Notes on a nanobody interface with a bacterial receiver domain

The first residue to notice on this target is a glutamate on a helix. It is negatively charged, it lies beside the oily side chains of neighbouring helical residues, and several binder loops meet around it. A binder has to satisfy its charge while also covering the greasy surface next to it. The target is a bacterial response regulator receiver domain, and the binder is a nanobody of 118 residues. The verdicts in these notes come from predicted interface scores, not measured affinities, and the structures are computed models too.

Target sequence: MSSEAGLYKILIMDDQELILESSSELLTILGYDVETSKNGEEAASLFENAYNEGEPFDLVILDLTVPGGMGGVKTLATMKKITSDFKAVVSSGYSNDPIMSDYKNYGFDGVLIKPFKLEVLQETLDKLFRD

Starting binder sequence: EVQLVESGGGLVQPGGSLRLSCAASDYDVSTNSMGWYRQAPGKGREFVAAIPKFFSNLYADSVKGRFTISRDNSKNTVYLQMNSLRAEDTAVYYCAALDPGVKRRLYWGQGTQVTVSS

Backbone model:
Amino acid sequence: MSSEAGLYKILIMDDQELILESSSELLTILGYDVETSKNGEEAASLFENAYNEGEPFDLVILDLTVPGGMGGVKTLATMKKITSDFKAVVSSGYSNDPIMSDYKNYGFDGVLIKPFKLEVLQETLDKLFRD
Amino acid sequence: EVQLVESGGGLVQPGGSLRLSCAASDYDVSTNSMGWYRQAPGKGREFVAAIPKFFSNLYADSVKGRFTISRDNSKNTVYLQMNSLRAEDTAVYYCAALDPGVKRRLYWGQGTQVTVSS
Repeated sequence: MSSEAGLYKILIMDDQELILESSSELLTILGYDVETSKNGEEAASLFENAYNEGEPFDLVILDLTVPGGMGGVKTLATMKKITSDFKAVVSSGYSNDPIMSDYKNYGFDGVLIKPFKLEVLQETLDKLFRD
Repeated sequence: EVQLVESGGGLVQPGGSLRLSCAASDYDVSTNSMGWYRQAPGKGREFVAAIPKFFSNLYADSVKGRFTISRDNSKNTVYLQMNSLRAEDTAVYYCAALDPGVKRRLYWGQGTQVTVSS
């Protein structure tokens, strides 16, 4: 477990409060600067504001499906119009969703299955930030 | 306001043991996240161990198998049992409490010195 993850800035988008609370807890404990959002519209707004203020997010973790709102794929497409200088992970509760096996073609750099396991989350982030 | 008071630090020989304590006020350790961090001279503060609210206990690779984090809810206190201590464990150890809610921050104690020297 890396104890020197640095101050990477991470945005989590998920409509489930428990996922937001648990993910932000873990990432904060591990040393990340974390912001959360409940839908793609809010996430895209936070992303753009941070970019314009010179404090861009280094990673976004986007829930694939947000009932009644903009999901992960559309959210990523919106963010990519602003900049491509960030990493993106799609998350879902279902490992057999076709996007989860084809995530690179949608512009994602990785996948996470909810609920997140510590070891998997850490390995995913280590791989993304250690390039 | 959240207050954390660390105790139990001291001078110990390599291979020895210490138990650190962190007593919390205005913060319920039974339902919230607590952790231990350390800072050696000339280095940044680094993660050591945590009891998260939503996950099993976490440990830095450098301390796995040697350190154990635990809590006593009746005393609102978190412990770090440190066994098989090494010179590289020498640091100021800080207790930390994670602010509940969505926008997170850590509350810090004042630290307790652990020195491992022969």

Numbering is sequential along each chain, not an antibody scheme. The glutamate is target Glu25. In the starting model, binder Ser33, Lys53, Phe54 and Leu98 all contact it. Binder Phe55 covers target Ser22 and Leu26, and Tyr37 hydrogen-bonds to the backbone of target Ile29. At the far end of the site, binder Lys103 forms a salt bridge with target Glu35, on a strand. Each mutant below is compared with the parent sequence, meaning the best design so far.

Due to p.Phe54Tyr and p.Leu58Met, both in CDR2, the interaction is predicted to be reinforced. Phe54 lies against target Leu18, Glu21, Ser22 and Glu25. Tyr54 keeps those contacts and adds a hydrogen bond to Glu21, which its hydroxyl group plausibly makes possible. Residue 58 trades target Met1 for Leu26, Ile29 and Leu30, and keeps Leu118. Lys103 loses its salt bridge with Glu35. The two effects are not separated, and both replacements enter the parent sequence.

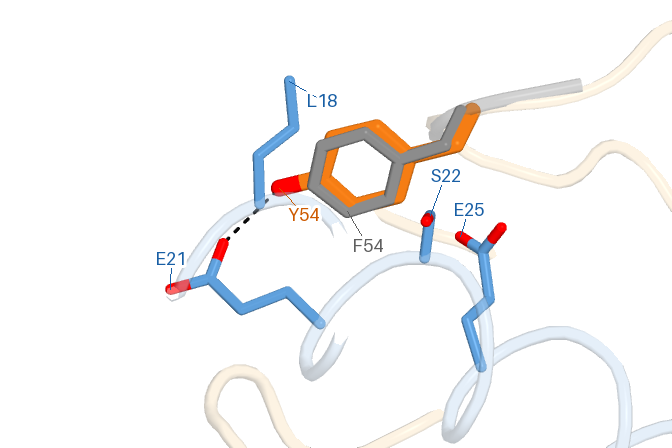
Close-up of p.Phe54Tyr, with the old side chain gray, the new one orange and target Leu18, Glu21, Ser22 and Glu25 blue. These views use one predicted model apiece and draw its polar contacts as dashes; a bond that most other predictions lack is treated as absent in the text.

Applied to this binder, p.Ala50Val and p.Pro52Asn, also in CDR2, are predicted to be strongly detrimental to binding the target. In the parent sequence, Ala50 touches target Ile29, and Pro52 touches Ile29 and Glu25. In the mutant, the model places neither new side chain with confidence, so the contacts cannot say why the prediction falls or which replacement matters more. The parent sequence is unchanged.

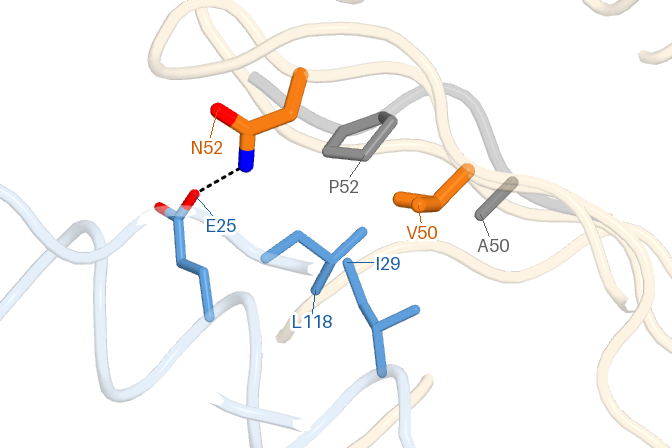
Close-up of p.Ala50Val and p.Pro52Asn, with target Glu25, Ile29 and Leu118.

Per the model, p.Leu98His and p.Lys103His, both in CDR3, probably boost affinity for the target. Leu98 rests on target Glu25 and Thr28; His98 keeps both and reaches Ile29. Lys103 has no lasting contact, whereas His103 hydrogen-bonds to Asp33 and Glu35. The binder also shifts, and its Arg104 gains a salt bridge with Glu21 and a backbone-to-backbone hydrogen bond with Val34. Histidine's polar ring may suit the acidic residues near position 103, but the pair shares the credit. Both replacements carry forward.

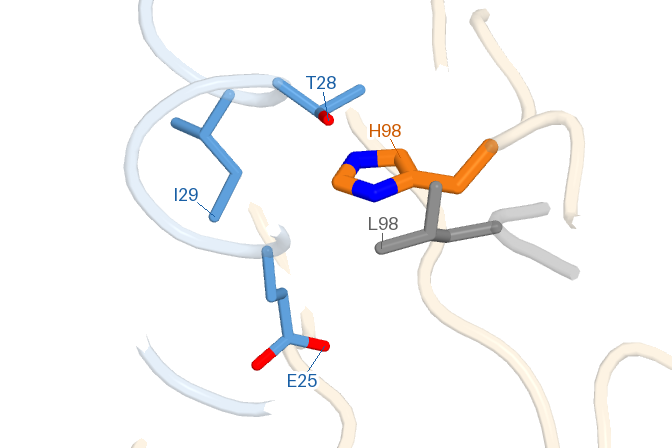
Close-up of p.Leu98His, with target Glu25, Thr28 and Ile29.

Due to p.Met58Leu, which restores the starting residue in CDR2, the interaction is predicted to be undermined. Met58 now lies against target Leu26, while Leu58 contacts Leu118 instead. Both side chains are nonpolar, so the longer reach of methionine is a plausible reason for the difference. The parent sequence retains Met58.

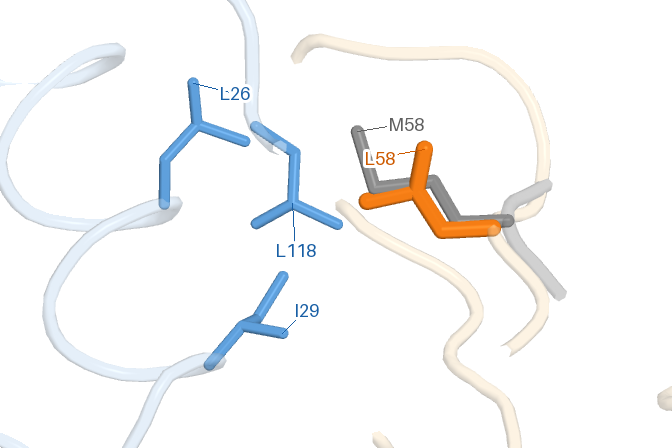
Close-up of p.Met58Leu, with target Leu26, Ile29 and Leu118.

Applied to this binder, p.Ser33Asn in CDR1 and p.Tyr54Val in CDR2 are predicted to be strongly detrimental to binding the target. Asn33 keeps the hydrogen bond that Ser33 makes to target Glu25. Val54 gives up Leu18, Glu21 and Ser22, along with its backbone hydrogen bond to Glu25, and only grazes that glutamate. The binder shifts, and His98 loses Glu25 and Ile29. Valine is probably too small to cover what the tyrosine ring covers, though p.Ser33Asn may contribute. Neither replacement is kept.

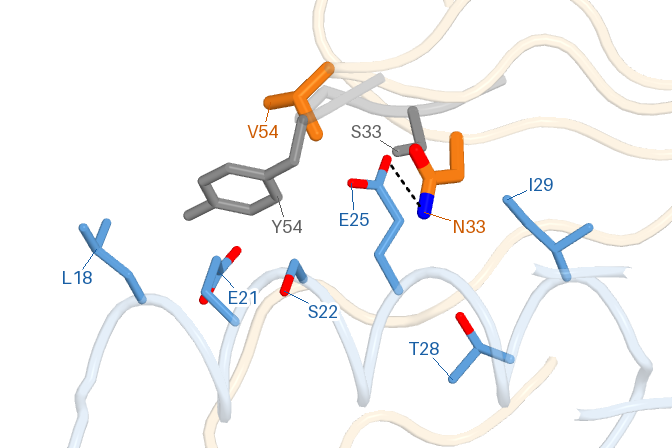
Close-up of p.Tyr54Val and p.Ser33Asn, with target Leu18, Glu21, Ser22, Glu25, Thr28 and Ile29.

Per the model, p.Pro100Tyr, in CDR3, probably boosts affinity for the target. Pro100 makes no steady contact with the target, and Tyr100 only brushes Glu25. So slight a contact does not explain the gain. Tyr100 joins the parent sequence.

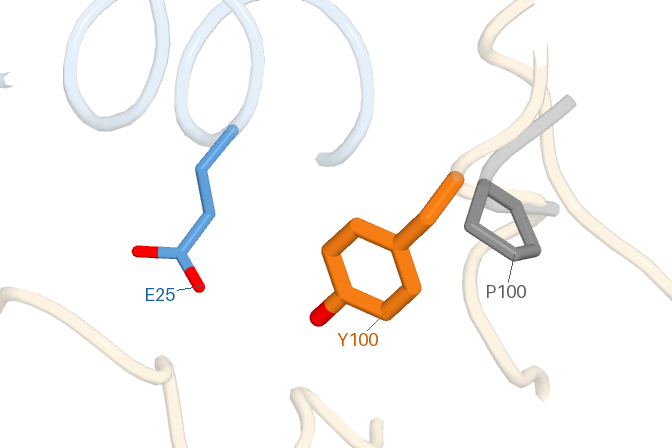
Close-up of p.Pro100Tyr, with target Glu25.

Due to p.Arg104Thr, in CDR3, the interaction is predicted to be severely undermined. Arg104 forms a salt bridge with target Glu21, hydrogen-bonds to Ser24 and lies against Val34. Thr104 touches Ser24 and Thr28 and keeps only the backbone-to-backbone hydrogen bond with Val34. Binder Lys53 takes up a salt bridge with Glu21, but Arg105 loses its own with Asp33. The likely cost is charge, since threonine has none to offer Glu21. Arg104 remains in the parent sequence.

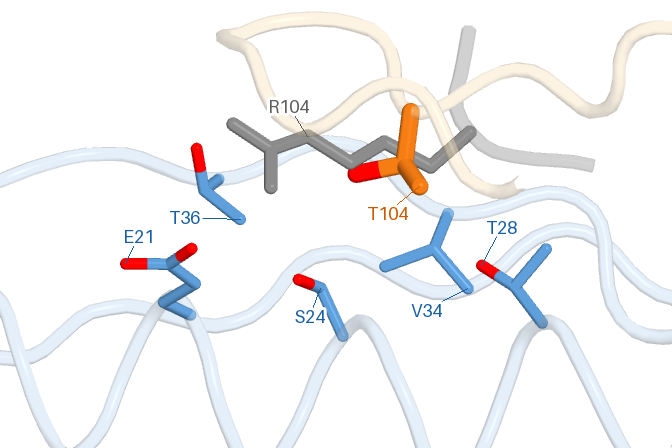
Close-up of p.Arg104Thr, with target Glu21, Ser24, Thr28, Val34 and Thr36.

Applied to this binder, p.Arg105His, the next residue along CDR3, is predicted to be strongly detrimental to binding the target. Arg105 forms a salt bridge with target Asp33, while His105 comes only marginally near Asp33 and Thr28. Arg104 also loses its salt bridge with Glu21, and a new hydrogen bond from Tyr100 to Glu25 does not rescue the prediction. Histidine is shorter and less reliably charged than arginine, which may explain the loss. Arg105 is retained.

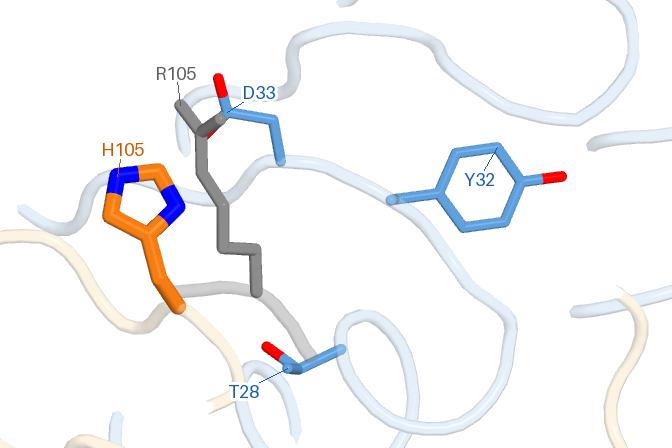
Close-up of p.Arg105His, with target Thr28, Tyr32 and Asp33.

Per the model, p.Phe55Leu, in CDR2, probably lowers affinity for the target. Phe55 and Leu55 touch the same target residues, Ser22 and Leu26. Elsewhere, Tyr54 loses Leu18, His98 loses Glu25, and binder Asp61 comes near target Glu119, a like charge. Leucine is smaller and lacks the aromatic ring, so it may fill this spot less well. The parent sequence keeps Phe55.

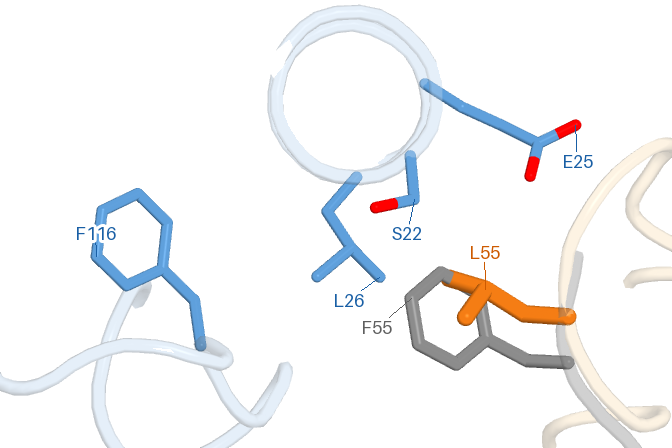
Close-up of p.Phe55Leu, with target Ser22, Glu25, Leu26 and Phe116.

Due to p.His103Asn, in CDR3, the interaction is predicted to be severely undermined. His103 hydrogen-bonds to target Glu35, whereas Asn103 finds no lasting partner. The binder shifts: Tyr37 loses its hydrogen bond to the backbone of Ile29, and Tyr54 comes away from Glu25 while gaining a hydrogen bond to Glu21. Asparagine is shorter than histidine and cannot carry a positive charge, so it may simply fail to engage the acidic residues. His103 is kept.

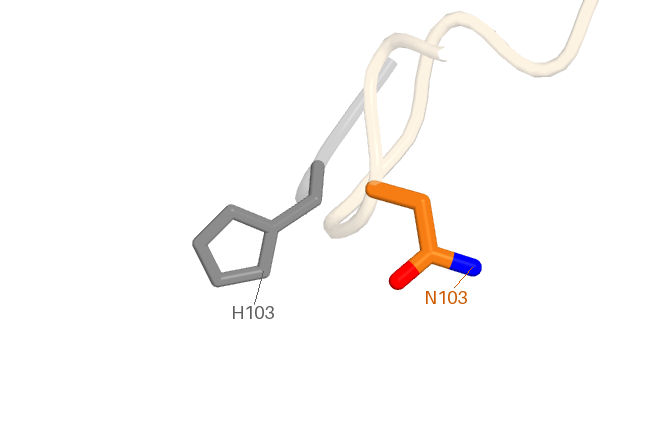
Close-up of p.His103Asn, with the old binder laid onto the new pose and no target residue near enough to be drawn.

Applied to this binder, p.Pro52Ile in CDR2 and p.Tyr100Phe in CDR3 are predicted to be strongly detrimental to binding the target. Locally, little seems lost: Ile52 touches target Ile29, as Pro52 does, and adds Glu25, while Phe100 sits more firmly on Glu25 than Tyr100. However, Lys53 and Tyr54 both lose their backbone hydrogen bonds to Glu25. That loss may outweigh the gains, but the model does not show which replacement causes it. Neither is adopted.

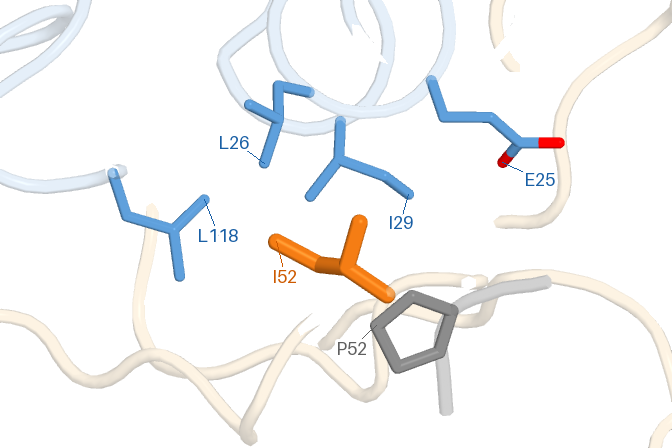
Close-up of p.Pro52Ile, with target Glu25, Leu26, Ile29 and Leu118.

Per the model, p.Phe55Ile in CDR2 and p.Leu106Met in CDR3 probably lower affinity for the target by a wide margin. Ile55 still covers target Ser22 and Leu26 and even adds a backbone hydrogen bond to Glu25. Met106 has only a marginal hold on Thr28, where Leu106 sits firmly. Tyr54 also loses Leu18 and Ser22. Isoleucine, like leucine, lacks phenylalanine's ring, which may be part of the cost, but the two effects are not separated. The parent sequence is unaltered.

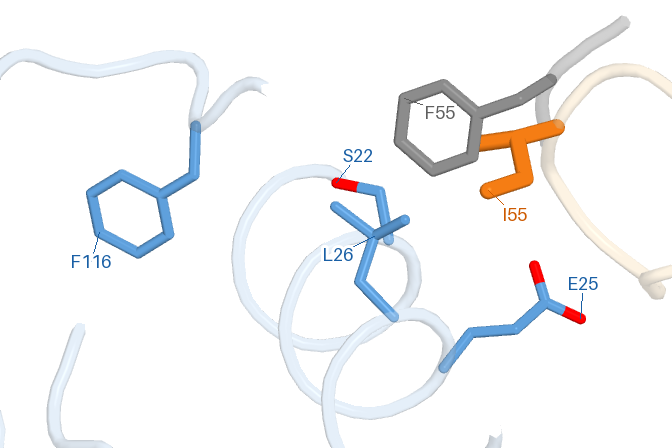
Close-up of p.Phe55Ile, with target Ser22, Glu25, Leu26 and Phe116.

Due to p.His98Lys, in CDR3, the interaction is predicted to be severely undermined. His98 covers target Glu25, Thr28 and Ile29. Lys98 stays on Glu25 and gains a hydrogen bond to Ser24, but leaves Thr28 and Ile29. Tyr37 also loses its hydrogen bond to the backbone of Ile29. A charged lysine is probably a poor match for nonpolar Ile29, even with a glutamate close by. His98 holds its place.

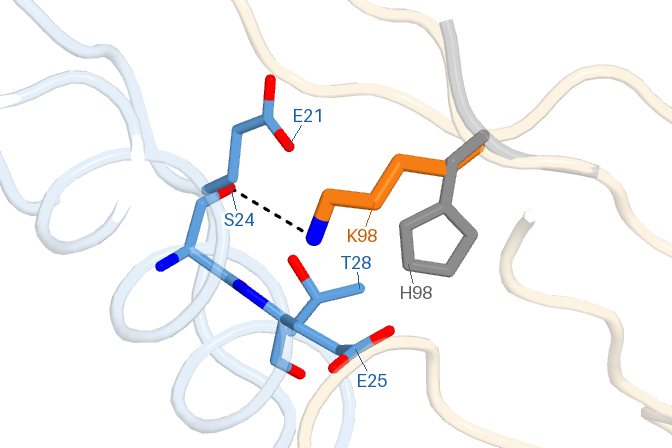
Close-up of p.His98Lys, with the old binder laid onto the new pose and target Glu21, Ser24, Glu25 and Thr28.

Applied to this binder, p.His103Arg, in CDR3, is predicted to be neutral for binding the target. The hydrogen bond from His103 to target Glu35 gives way to salt bridges from Arg103 to Asp33 and Glu55. Arg103 also sits near target Lys9, and that repulsion between like charges may offset the new attractions. With no predicted gain, the parent sequence keeps His103.

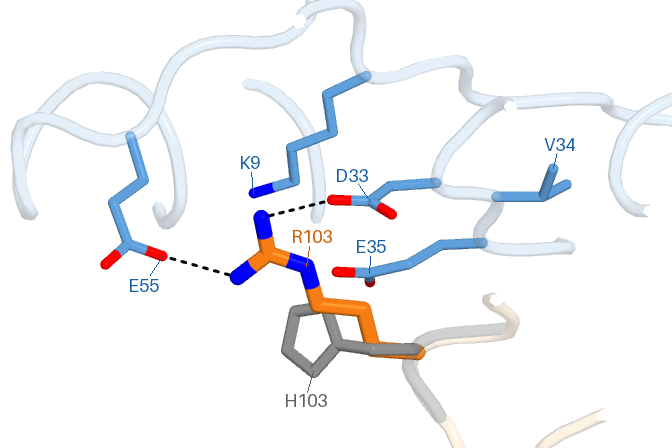
Close-up of p.His103Arg, with target Lys9, Asp33, Val34, Glu35 and Glu55.

Per the model, p.Phe55Leu in CDR2 and p.His98Phe in CDR3 probably lower affinity for the target by a wide margin. Leu55 again touches target Ser22 and Leu26, as Phe55 does. Phe98 keeps Thr28 and Ile29 but loses Glu25, perhaps because its ring is nonpolar. Since p.Phe55Leu alone is predicted to do less harm, p.His98Phe probably adds to it, though an interplay between the two is possible. Neither is carried forward.

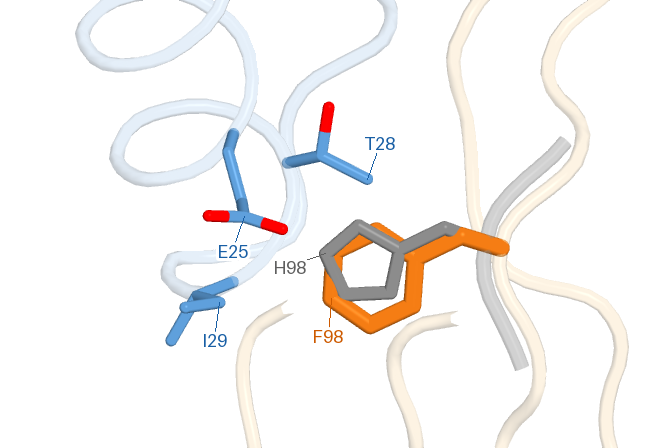
Close-up of p.His98Phe, with target Glu25, Thr28 and Ile29.

The best design overall is therefore the parent sequence with Tyr54, Met58, His98, Tyr100 and His103. It is predicted to be far better than the starting binder.

Best binder sequence: EVQLVESGGGLVQPGGSLRLSCAASDYDVSTNSMGWYRQAPGKGREFVAAIPKYFSNMYADSVKGRFTISRDNSKNTVYLQMNSLRAEDTAVYYCAAHDYGVHRRLYWGQGTQVTVSS

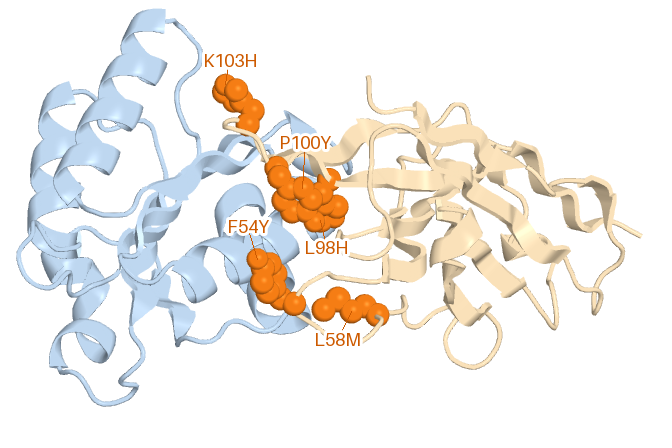
The whole complex, with the target pale blue, the binder pale orange and the side chains that differ from the start shown as orange spheres.

What does this target want from a binder? The predictions favor an aromatic residue at binder position 54, with tyrosine spread over target Leu18, Glu21, Ser22 and Glu25. They favor phenylalanine at 55, over Ser22 and Leu26; leucine alone is predicted to be worse there, and isoleucine fails in a pair. At 58, methionine is preferred to leucine.

In CDR3, the predictions favor histidine at 98, where it can lie against both Glu25 and Ile29; lysine does poorly, and phenylalanine is doubtful because it was tried only in a pair. Arginines at 104 and 105 answer target Glu21 and Asp33, and the single replacements tried there are costly. Position 103 faces acidic residues and accepts histidine or arginine, but not asparagine. Tyrosine at 100 is favored over proline for reasons the contacts do not show.

Two supports deserve protection: the hydrogen bond from the Tyr37 side chain to the backbone of Ile29, and the one from the Lys53 backbone to Glu25. Changes at 50 and 52 are best approached with caution, since every mutant that includes one is predicted to be far worse, though always with a second replacement present. The same doubt covers asparagine at 33 and methionine at 106. Overall, the predictions advise against shrinking the aromatic residues in CDR2 or giving up positive charge opposite Glu21 and Asp33.